# Fitting a Helical Minibinder to a Phage Tail Assembly Protein

A surface that mixes charged and nonpolar side chains poses a chemical problem: a binder has to cover the greasy patches without stripping water from charges it cannot pair. The site studied here, on a phage tail assembly protein, is such a surface. It is mostly helical, with a cluster of glutamates in one stretch and lysines and arginine scattered among nonpolar residues in another.

The target sequence, which may be one domain of the protein: MQTITLNNPITVDGISVSELSMREPTVGDMLAIECVEGEARKEVALAANLTSMPREVIEKLLIKDYVKIQKVLRDFLLPSEQRT

The starting binder, 71 residues long: MSEEQEDLLSRMDRALMEIAEAALEEELERFDEEGLSLEEQLRRVERFARDNFEEQPEIQAVLRERLRERQ

This is the structural model for those sequences.
């Protein structure tokens, strides 16, 4: 699990959230989002599942904060060693 | 780099590009509503691109080109 610190805190159910915790994706996580139309929408859906946030919350992030999420995803999915 | 890793990298790059393009479309709608001149639009897009895509110069270039295509 990796933590992402947001430049711009978001509000979730009336609580201010300034960081997200993203778990490592499984094969099932990757398959679950394949039905979603569009690469951006697929990735947003994946990020929402991995952070246990509603998709709407991920969609409200500043883009520069989303870029941080994408860097964490890249670390999980594209390590120097092949993942099992 | 394995074929799977290349495919994933390409999809992640595409996802970010789609996000950038969608954000630009939203800004263009606001520009139309505000009646901004092209020069003001360029300044807004340049700031947006640098603030959000500092490490992705190819995305910055695409955003500038898309704005110019609206001329």
């Amino acid at each position: 699990m990796q933590t992402i610190t947001l430049n711009n805190p978001i509000t979730v159910d009336g609580i201010s959230v300034s960081e997200l915790s993203m778990r490592e994706p499984t094969v099932g996580d990757m398959l679950a989002i394949e039905c979603v139309e569009g690469e951006a929408r697929k990735e947003v859906a994946l990020a929402a599942n991995l952070t246990s946030m509603p998709r709407e919350v991920i969609e409200k992030l500043l883009i520069k904060d989303y870029v941080k999420i994408q860097k964490v995803l890249r670390d999980f999915l594209l390590p120097s060693e092949q993942r099992t | 780099m394995s074929e799977e890793q290349e495919d994933l990298l390409s999809r992640m790059d595409r996802a970010l590009m789609e996000i950038a393009e969608a954000a630009l479309e939203e800004e263009l709608e606001r520009f139309d509503e505000e009646g901004l001149s092209l020069e003001e639009q360029l300044r807004r897009v340049e700031r947006f691109a640098r603030d959000n895509f500092e490490e992705q110069p190819e995305i910055q270039a695409v955003l500038r080109e898309r704005l110019r295509e609206r001329q």

Every structure and every binding outcome described here is computed rather than measured.

The binder's first helix runs from target L78, past target R74, Q70 and the glutamates, to target I63. Its second helix and the following loop meet target I63, K64 and K71. Each round makes one or more replacements in the parent, the best binder so far, and a variant is carried forward only if it is predicted to improve on that parent.

## The first helix and its neighbours

Round 1 tests M12E. Within the binder, this change greatly decreases predicted affinity for the target. Binder M12, on the first helix, lies against target Q70, L73 and R74 and hydrogen-bonds to Q70 through its backbone. The glutamate variant cannot be placed reliably. A carboxylate might seem a good partner for target R74, but the likely cost of burying it beside a leucine appears to dominate.

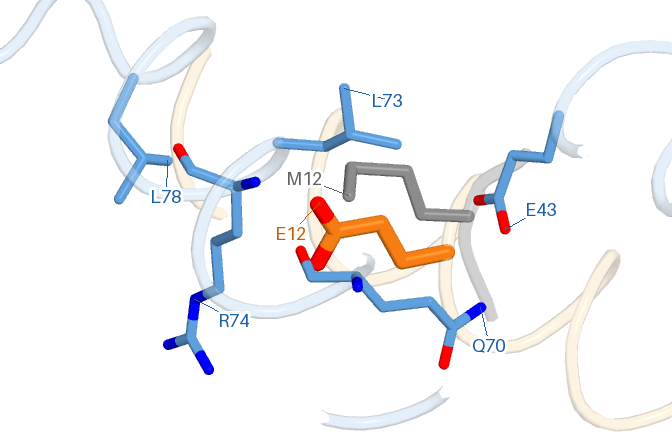
M12E beside target E43, Q70, L73, R74 and L78, with the old side chain gray, the new one orange and target residues blue. In every panel, a dashed line is a polar contact in that particular model; the text goes by what most predictions agree on, which may be fewer bonds.

Round 2 makes R11K, which leaves the modelled complex about as stable as before. Binder R11 forms salt bridges with target E34 and E39 but also sits near the positive target K42. Lysine only rests against E39. Losing attraction and repulsion together may explain the even result, and the parent keeps arginine.

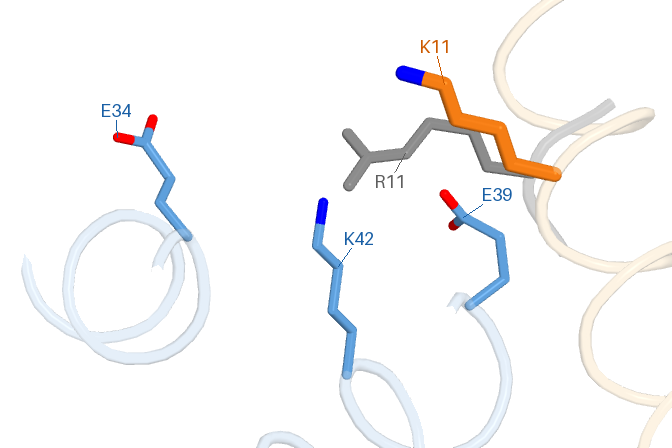
R11K with target E34, E39 and K42.

If the binder acquires A15V/A23W/E55Q, as in round 3, the complex is expected to be less stable. In the parent, A15 fits against target E39 and E43, A23 grazes target I63, and E55 in the loop pairs with target K71. No dependable arrangement emerges for the variant. Crowding by the larger side chains and loss of the salt bridge are both plausible causes.

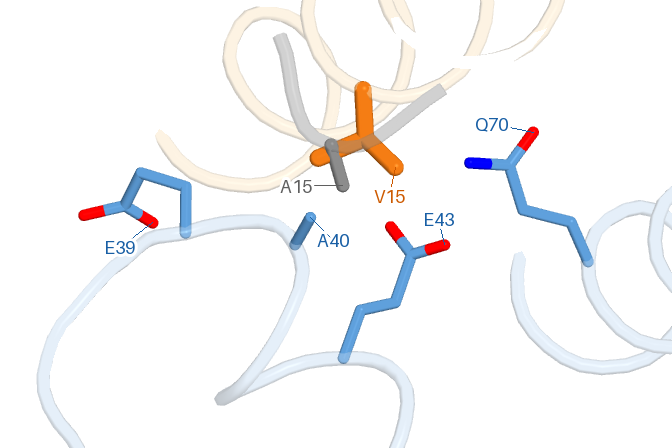
A15V among target E39, A40, E43 and Q70.

With L9Q in place in round 4, the binder is predicted to outperform the parent. Both side chains lie against target L78, near the start of the binder's first helix. Elsewhere, binder F53 gains contact with target V67, while binder Q5 leaves L78. Glutamine may suit this rim position because its methylenes can touch the leucine while its amide stays in water, although the benefit could also come from the shifted packing. The L9Q variant becomes the parent.

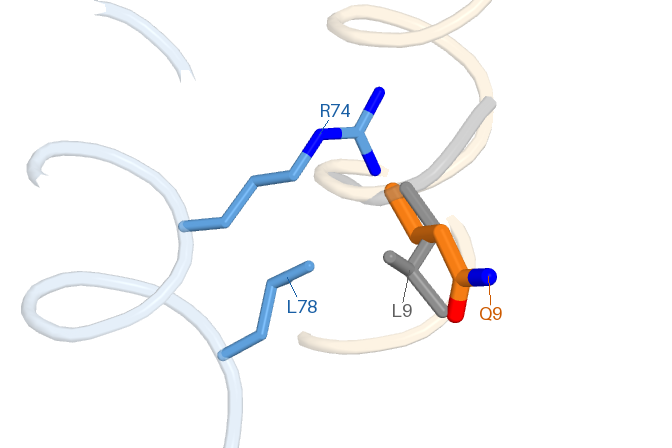
L9Q next to target R74 and L78.

Following M12N in round 5, predicted binding is sharply reduced. In this parent, methionine reaches target Q70, L73, R74, L77 and L78. Asparagine keeps the Q70 contacts and adds a hydrogen bond to target E43, but gives up the rest. Neighbours shift too: binder L8 meets target L77, binder Q9 moves from target L78 to R74, and binder R11 loses its bridge to target E34 and its packing on E39. A new hydrogen bond seems poor payment for so much nonpolar contact.

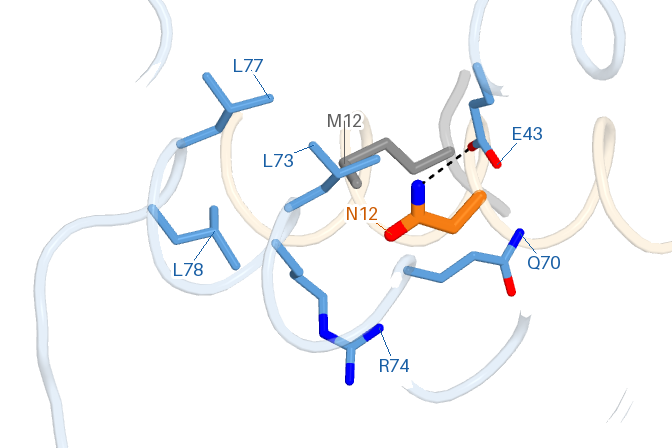
M12N surrounded by target E43, Q70, L73, R74, L77 and L78.

## The acidic patch and the flanks of the site

Round 6 introduces A15V/E18H/N52Y, which greatly decreases the binder's computed affinity. Binder A15 normally sits against the target glutamates, and E18 hydrogen-bonds to the backbone of target E39 and A40. On the second helix, N52 touches target I63 and bonds to the backbone of target K64. The variant has no trustworthy docked structure. Backbone partners offer little geometric freedom, so rings at binder positions 18 and 52 may fail to reproduce these bonds, but no single replacement can be blamed.

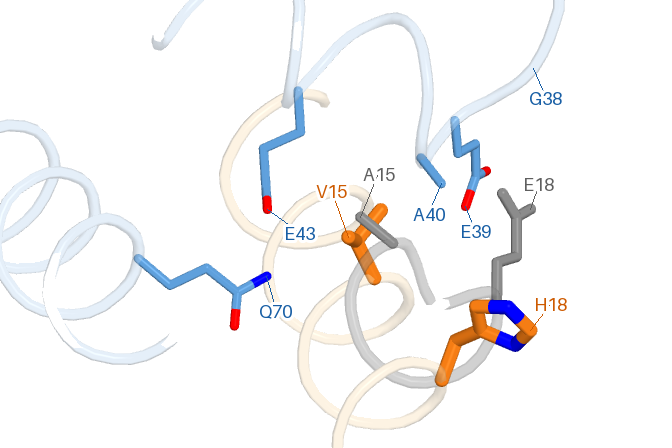
A15V and E18H facing target G38, E39, A40, E43 and Q70.

Round 7 combines L8A/R11K/E33R, and the predicted outcome is a destabilized complex. Binder L8 brushes target M30, L77 and L78, whereas alanine reaches only L78. K11 again lacks the salt bridges, and binder F53 loses target V67. Binder position 33 makes no lasting contact with either side chain. Since R11K alone is about neutral in the starting design, the shortened side chain at 8 is a reasonable but unproven suspect.

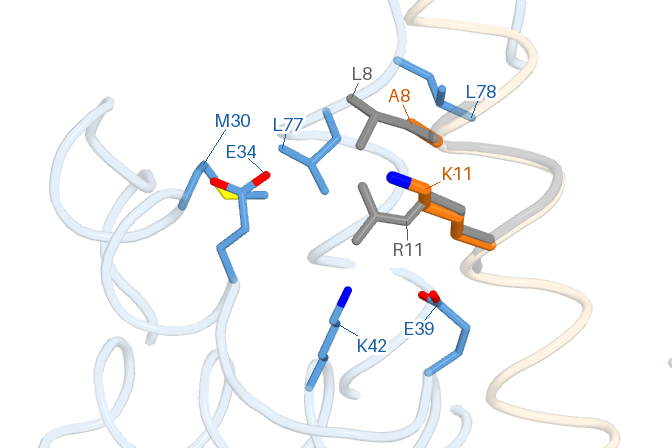
R11K and L8A with target M30, E34, E39, K42, L77 and L78.

Once the binder takes on Q9L/R14A/E26K in round 8, the modelled complex is less stable. Binder position 9 still touches target L78, position 14 still touches target E39, and position 26 stays out of steady contact, so the contacts do not explain the decline. Q9L does undo the favorable replacement of round 4, which may account for some of it.

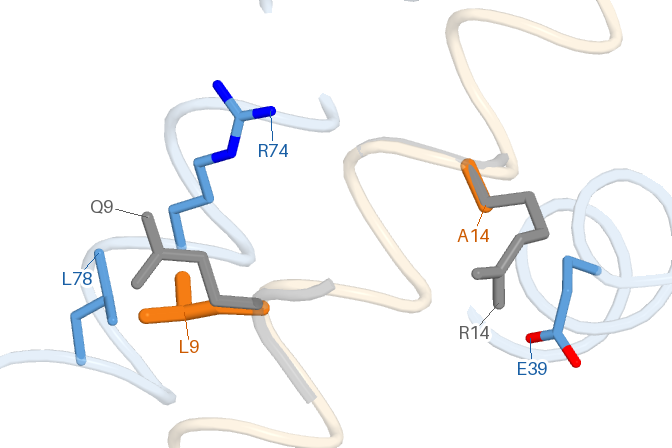
Q9L and R14A with target E39, R74 and L78.

Carrying Q5V/N52I/Q56I in round 9, the binder is predicted to fall far short of the parent. There, the loop residues Q5 and Q56 respectively lie against target P79 and skim target V67, while N52 bonds to the target K64 backbone. The variant's position on the target is uncertain. All three replacements exchange an amide for a branched hydrocarbon, and isoleucine at 52 cannot supply the side-chain hydrogen bond, which is one possible reason for the loss.

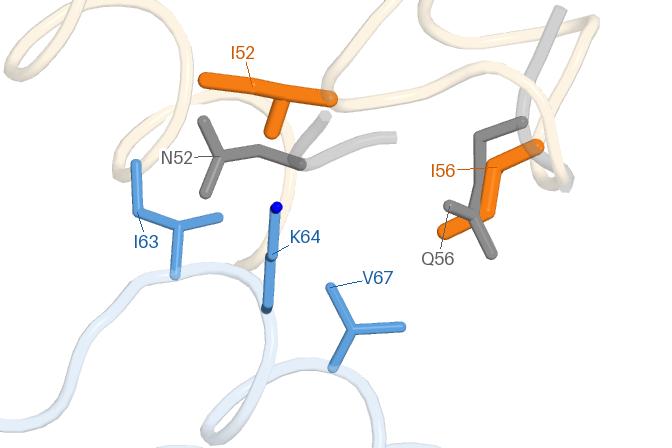
N52I and Q56I near target I63, K64 and V67.

After L8E in round 10, computed binding is reduced. Glutamate actually lies more closely against target L77 and L78 than leucine does, but this puts a charge beside nonpolar side chains. Binder R11 also loses its bridges to target E34 and E39, along with its proximity to K42. Perhaps the new carboxylate, one helical turn away, competes for the arginine.

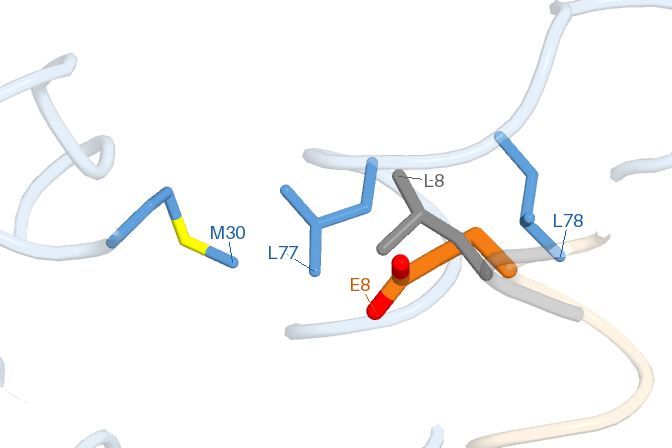
L8E beside target M30, L77 and L78.

## The second helix

The R50Q change of round 11 does not appreciably alter the binder's predicted affinity. Neither arginine nor glutamine at this second-helix position makes a lasting contact with the target, so removing the charge presumably matters little to the interface. The parent retains R50.

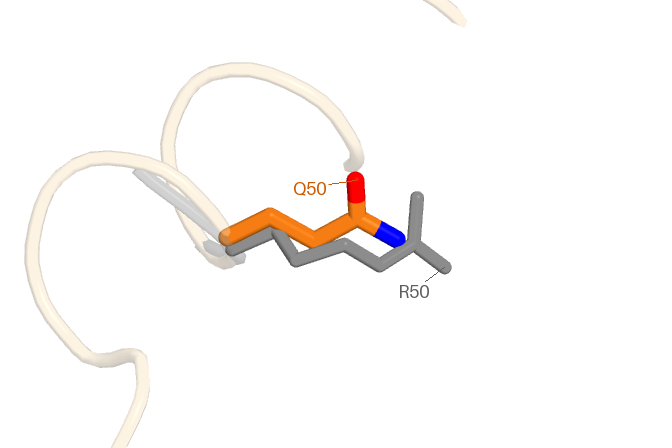
R50Q, with no target residue near enough to be drawn.

Round 12 applies Q9L/E18A/N52Y, which strongly destabilizes the predicted complex and leaves no reliable binding geometry. Besides restoring leucine next to target L78, it removes the binder carboxylate that bonds to the backbone of target E39 and A40. It also puts a bulky ring where asparagine meets target I63 and K64. As in round 6, positions 18 and 52 change together, so their contributions cannot be separated.

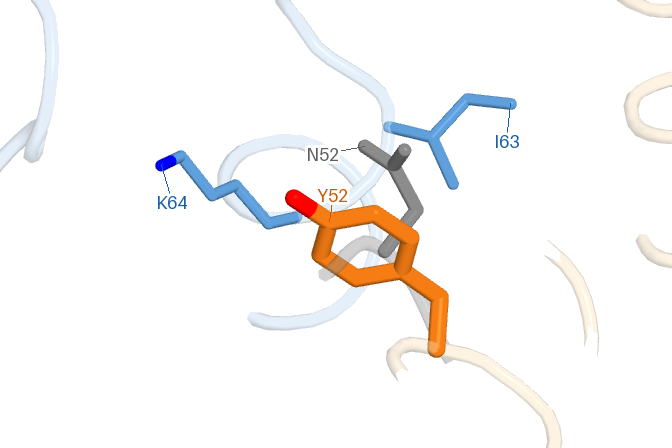
N52Y against target I63 and K64.

## The face of the first helix along target Q70

Given A15F/L16H/A23W in round 13, the complex is expected to be much less stable. Binder A15 sits close against target E39 and E43, L16 lies on target V67 and Q70, and A23 just reaches target I63. The variant cannot be docked with confidence. Three rings on the same face may hold the helix away from the target, and histidine also makes a nonpolar position more polar.

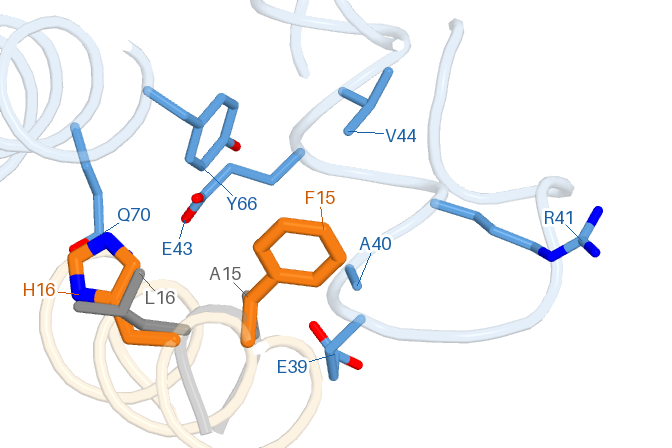
A15F and L16H, laid onto the earlier design's pose, with target residues including E39, E43, V44, Y66 and Q70.

With M12L/A23G/E33R in round 14, the binder surpasses the parent in predicted binding. Binder L12 keeps the backbone hydrogen bond to target Q70 and lies against R74 and L78, a narrower set of partners than methionine has. G23 still grazes target I63, R33 has no steady partner, and binder L16 loses target V67. These contacts do not account for the gain. Leucine preserves nonpolar character and has less flexibility to lose on binding, but its effect is not isolated. All three replacements join L9Q in the new parent.

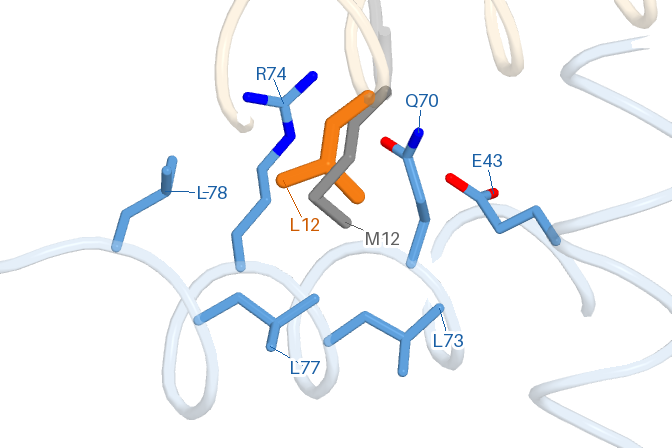
M12L among target E43, Q70, L73, R74, L77 and L78.

Following L12N/L16F/N52F in round 15, modelled binding is greatly weakened, and the variant has no well-defined placement. Asparagine replaces the leucine that meets target R74 and L78, recalling the costly M12N. One phenylalanine adds bulk beside target Q70, and the other removes the amide that bonds to the target K64 backbone. Any of these could contribute.

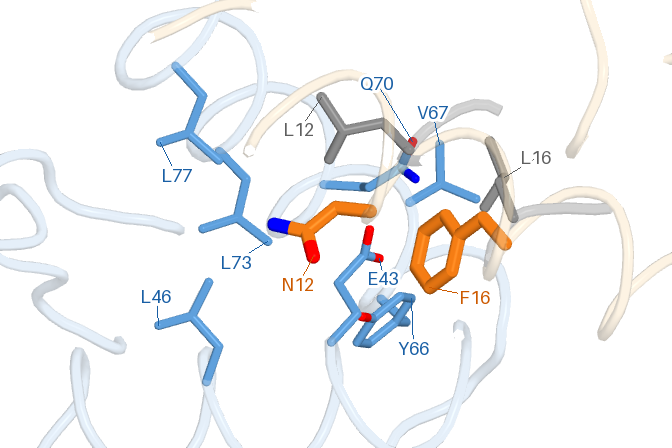
L12N and L16F, laid onto the earlier design's pose, with target E43, L46, Y66, V67, Q70, L73 and L77.

In round 16, D13S/R14A/L16M greatly lowers the binder's expected affinity. The parent's D13 forms a salt bridge with target R74, R14 leans on target E39, and L16 on target Q70. The variant's contacts cannot be assigned reliably. It removes two charges that each lie near an opposite charge on the target, so poorer electrostatic matching is a plausible cause, though the more flexible methionine may also matter.

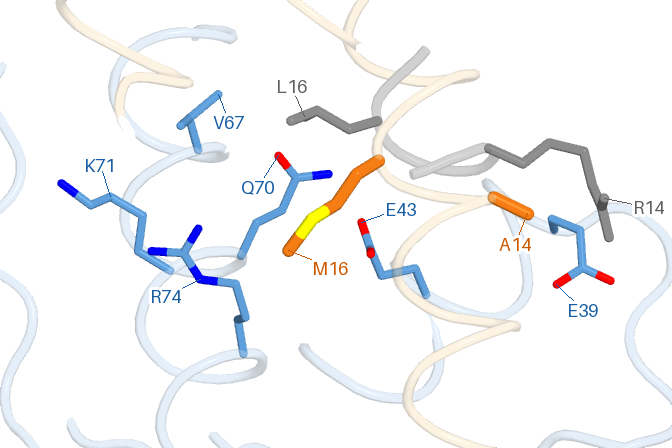
L16M and R14A with target E39, E43, V67, Q70, K71 and R74.

## The early turns of the first helix

Round 17 brings R11K/D13E/R14A, which destabilizes the computed complex. Binder K11 and A14 both touch target E39, but the salt bridges of position 11 are gone. E13 only brushes target R74, where aspartate forms a bridge. New packing of binder Q5 and L8 on target L78, and of binder E18 on target E39, does not make up the difference. Conserving a charge need not conserve a salt bridge, because reach and shape change too.

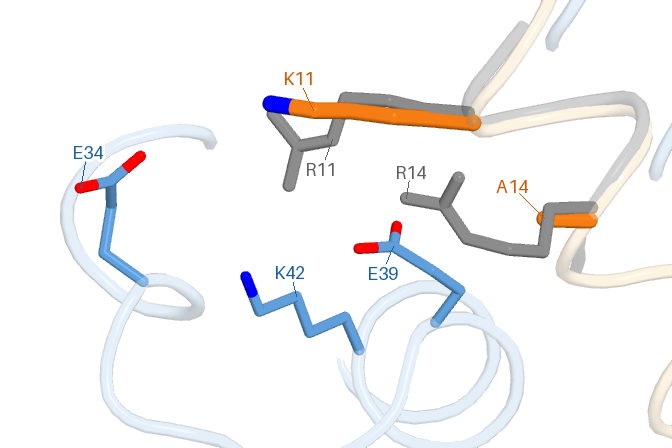
R11K and R14A facing target E34, E39 and K42.

When the binder acquires Q9A/R11N/R14L in round 18, the complex is predicted to be far less stable. Alanine scarcely reaches target L78. Binder N11 and L14 still lie against target E39, now joined by E18, but the bridges to target E34 and E39 disappear. With both arginines gone, the binder probably covers an acidic patch without compensating its charge. That could explain a larger loss than in round 17, where lysine remains, although the other replacements also differ.

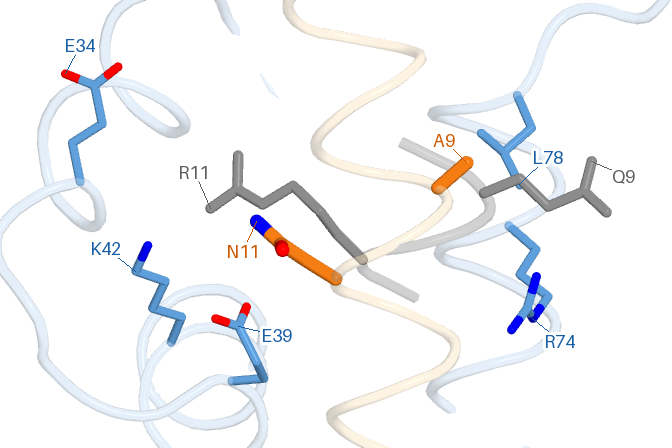
R11N and Q9A with target E34, E39, K42, R74 and L78.

With L8E placed in the current parent in round 19, the binder is predicted to underperform by a wide margin. Leucine lightly touches target M30, L77 and L78, and the glutamate variant finds no convincing fit. The direction agrees with round 10, suggesting that even a light contact can be a poor place for a negative charge. The size of the penalty seems to depend on the rest of the binder.

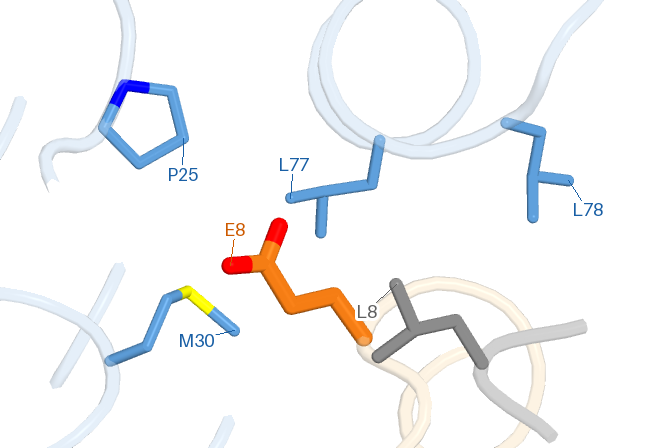
L8E, laid onto the earlier design's pose, near target P25, M30, L77 and L78.

## The interface as a whole

The best design overall comes from round 14 and carries L9Q/M12L/A23G/E33R. It is predicted to bind far better than the starting design, and its interface is modelled with confidence.

Its sequence: MSEEQEDLQSRLDRALMEIAEAGLEEELERFDREGLSLEEQLRRVERFARDNFEEQPEIQAVLRERLRERQ

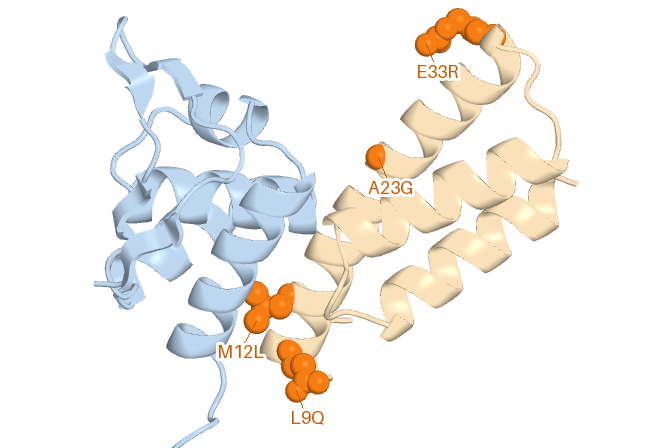
The final complex, with the target pale blue, the binder pale orange and the side chains that differ from the start as orange spheres.

The predictions favor a first helix with a nonpolar side chain at position 12, against target R74 and L78. Leucine and methionine both serve, while glutamate and asparagine each fare badly as single replacements. Along the same face, the favored binder keeps a small A15, L16 against target Q70, and I19 against target A40, I63 and Y66. Binder F48 and F53 also cover target I63, although they, like I19, are never varied. At the rim, glutamine is preferred to leucine at 9, and leucine to glutamate at 8.

Around this core, the predictions favor keeping closely matched polar groups: binder R11 with target E34 and E39, binder D13 with target R74, and binder E55 with target K71. Binder E18 and N52 bond to the target backbone at A40 and K64. Most evidence for these pairings comes from combined replacements, and lysine at 11 is tolerated on its own. The changes to avoid, as far as the predictions show, are short polar or acidic residues at 12, an acid at 8, added bulk at 15 and 16, rings or hydrocarbons at 52, and removing the positive charge that faces the target's glutamates.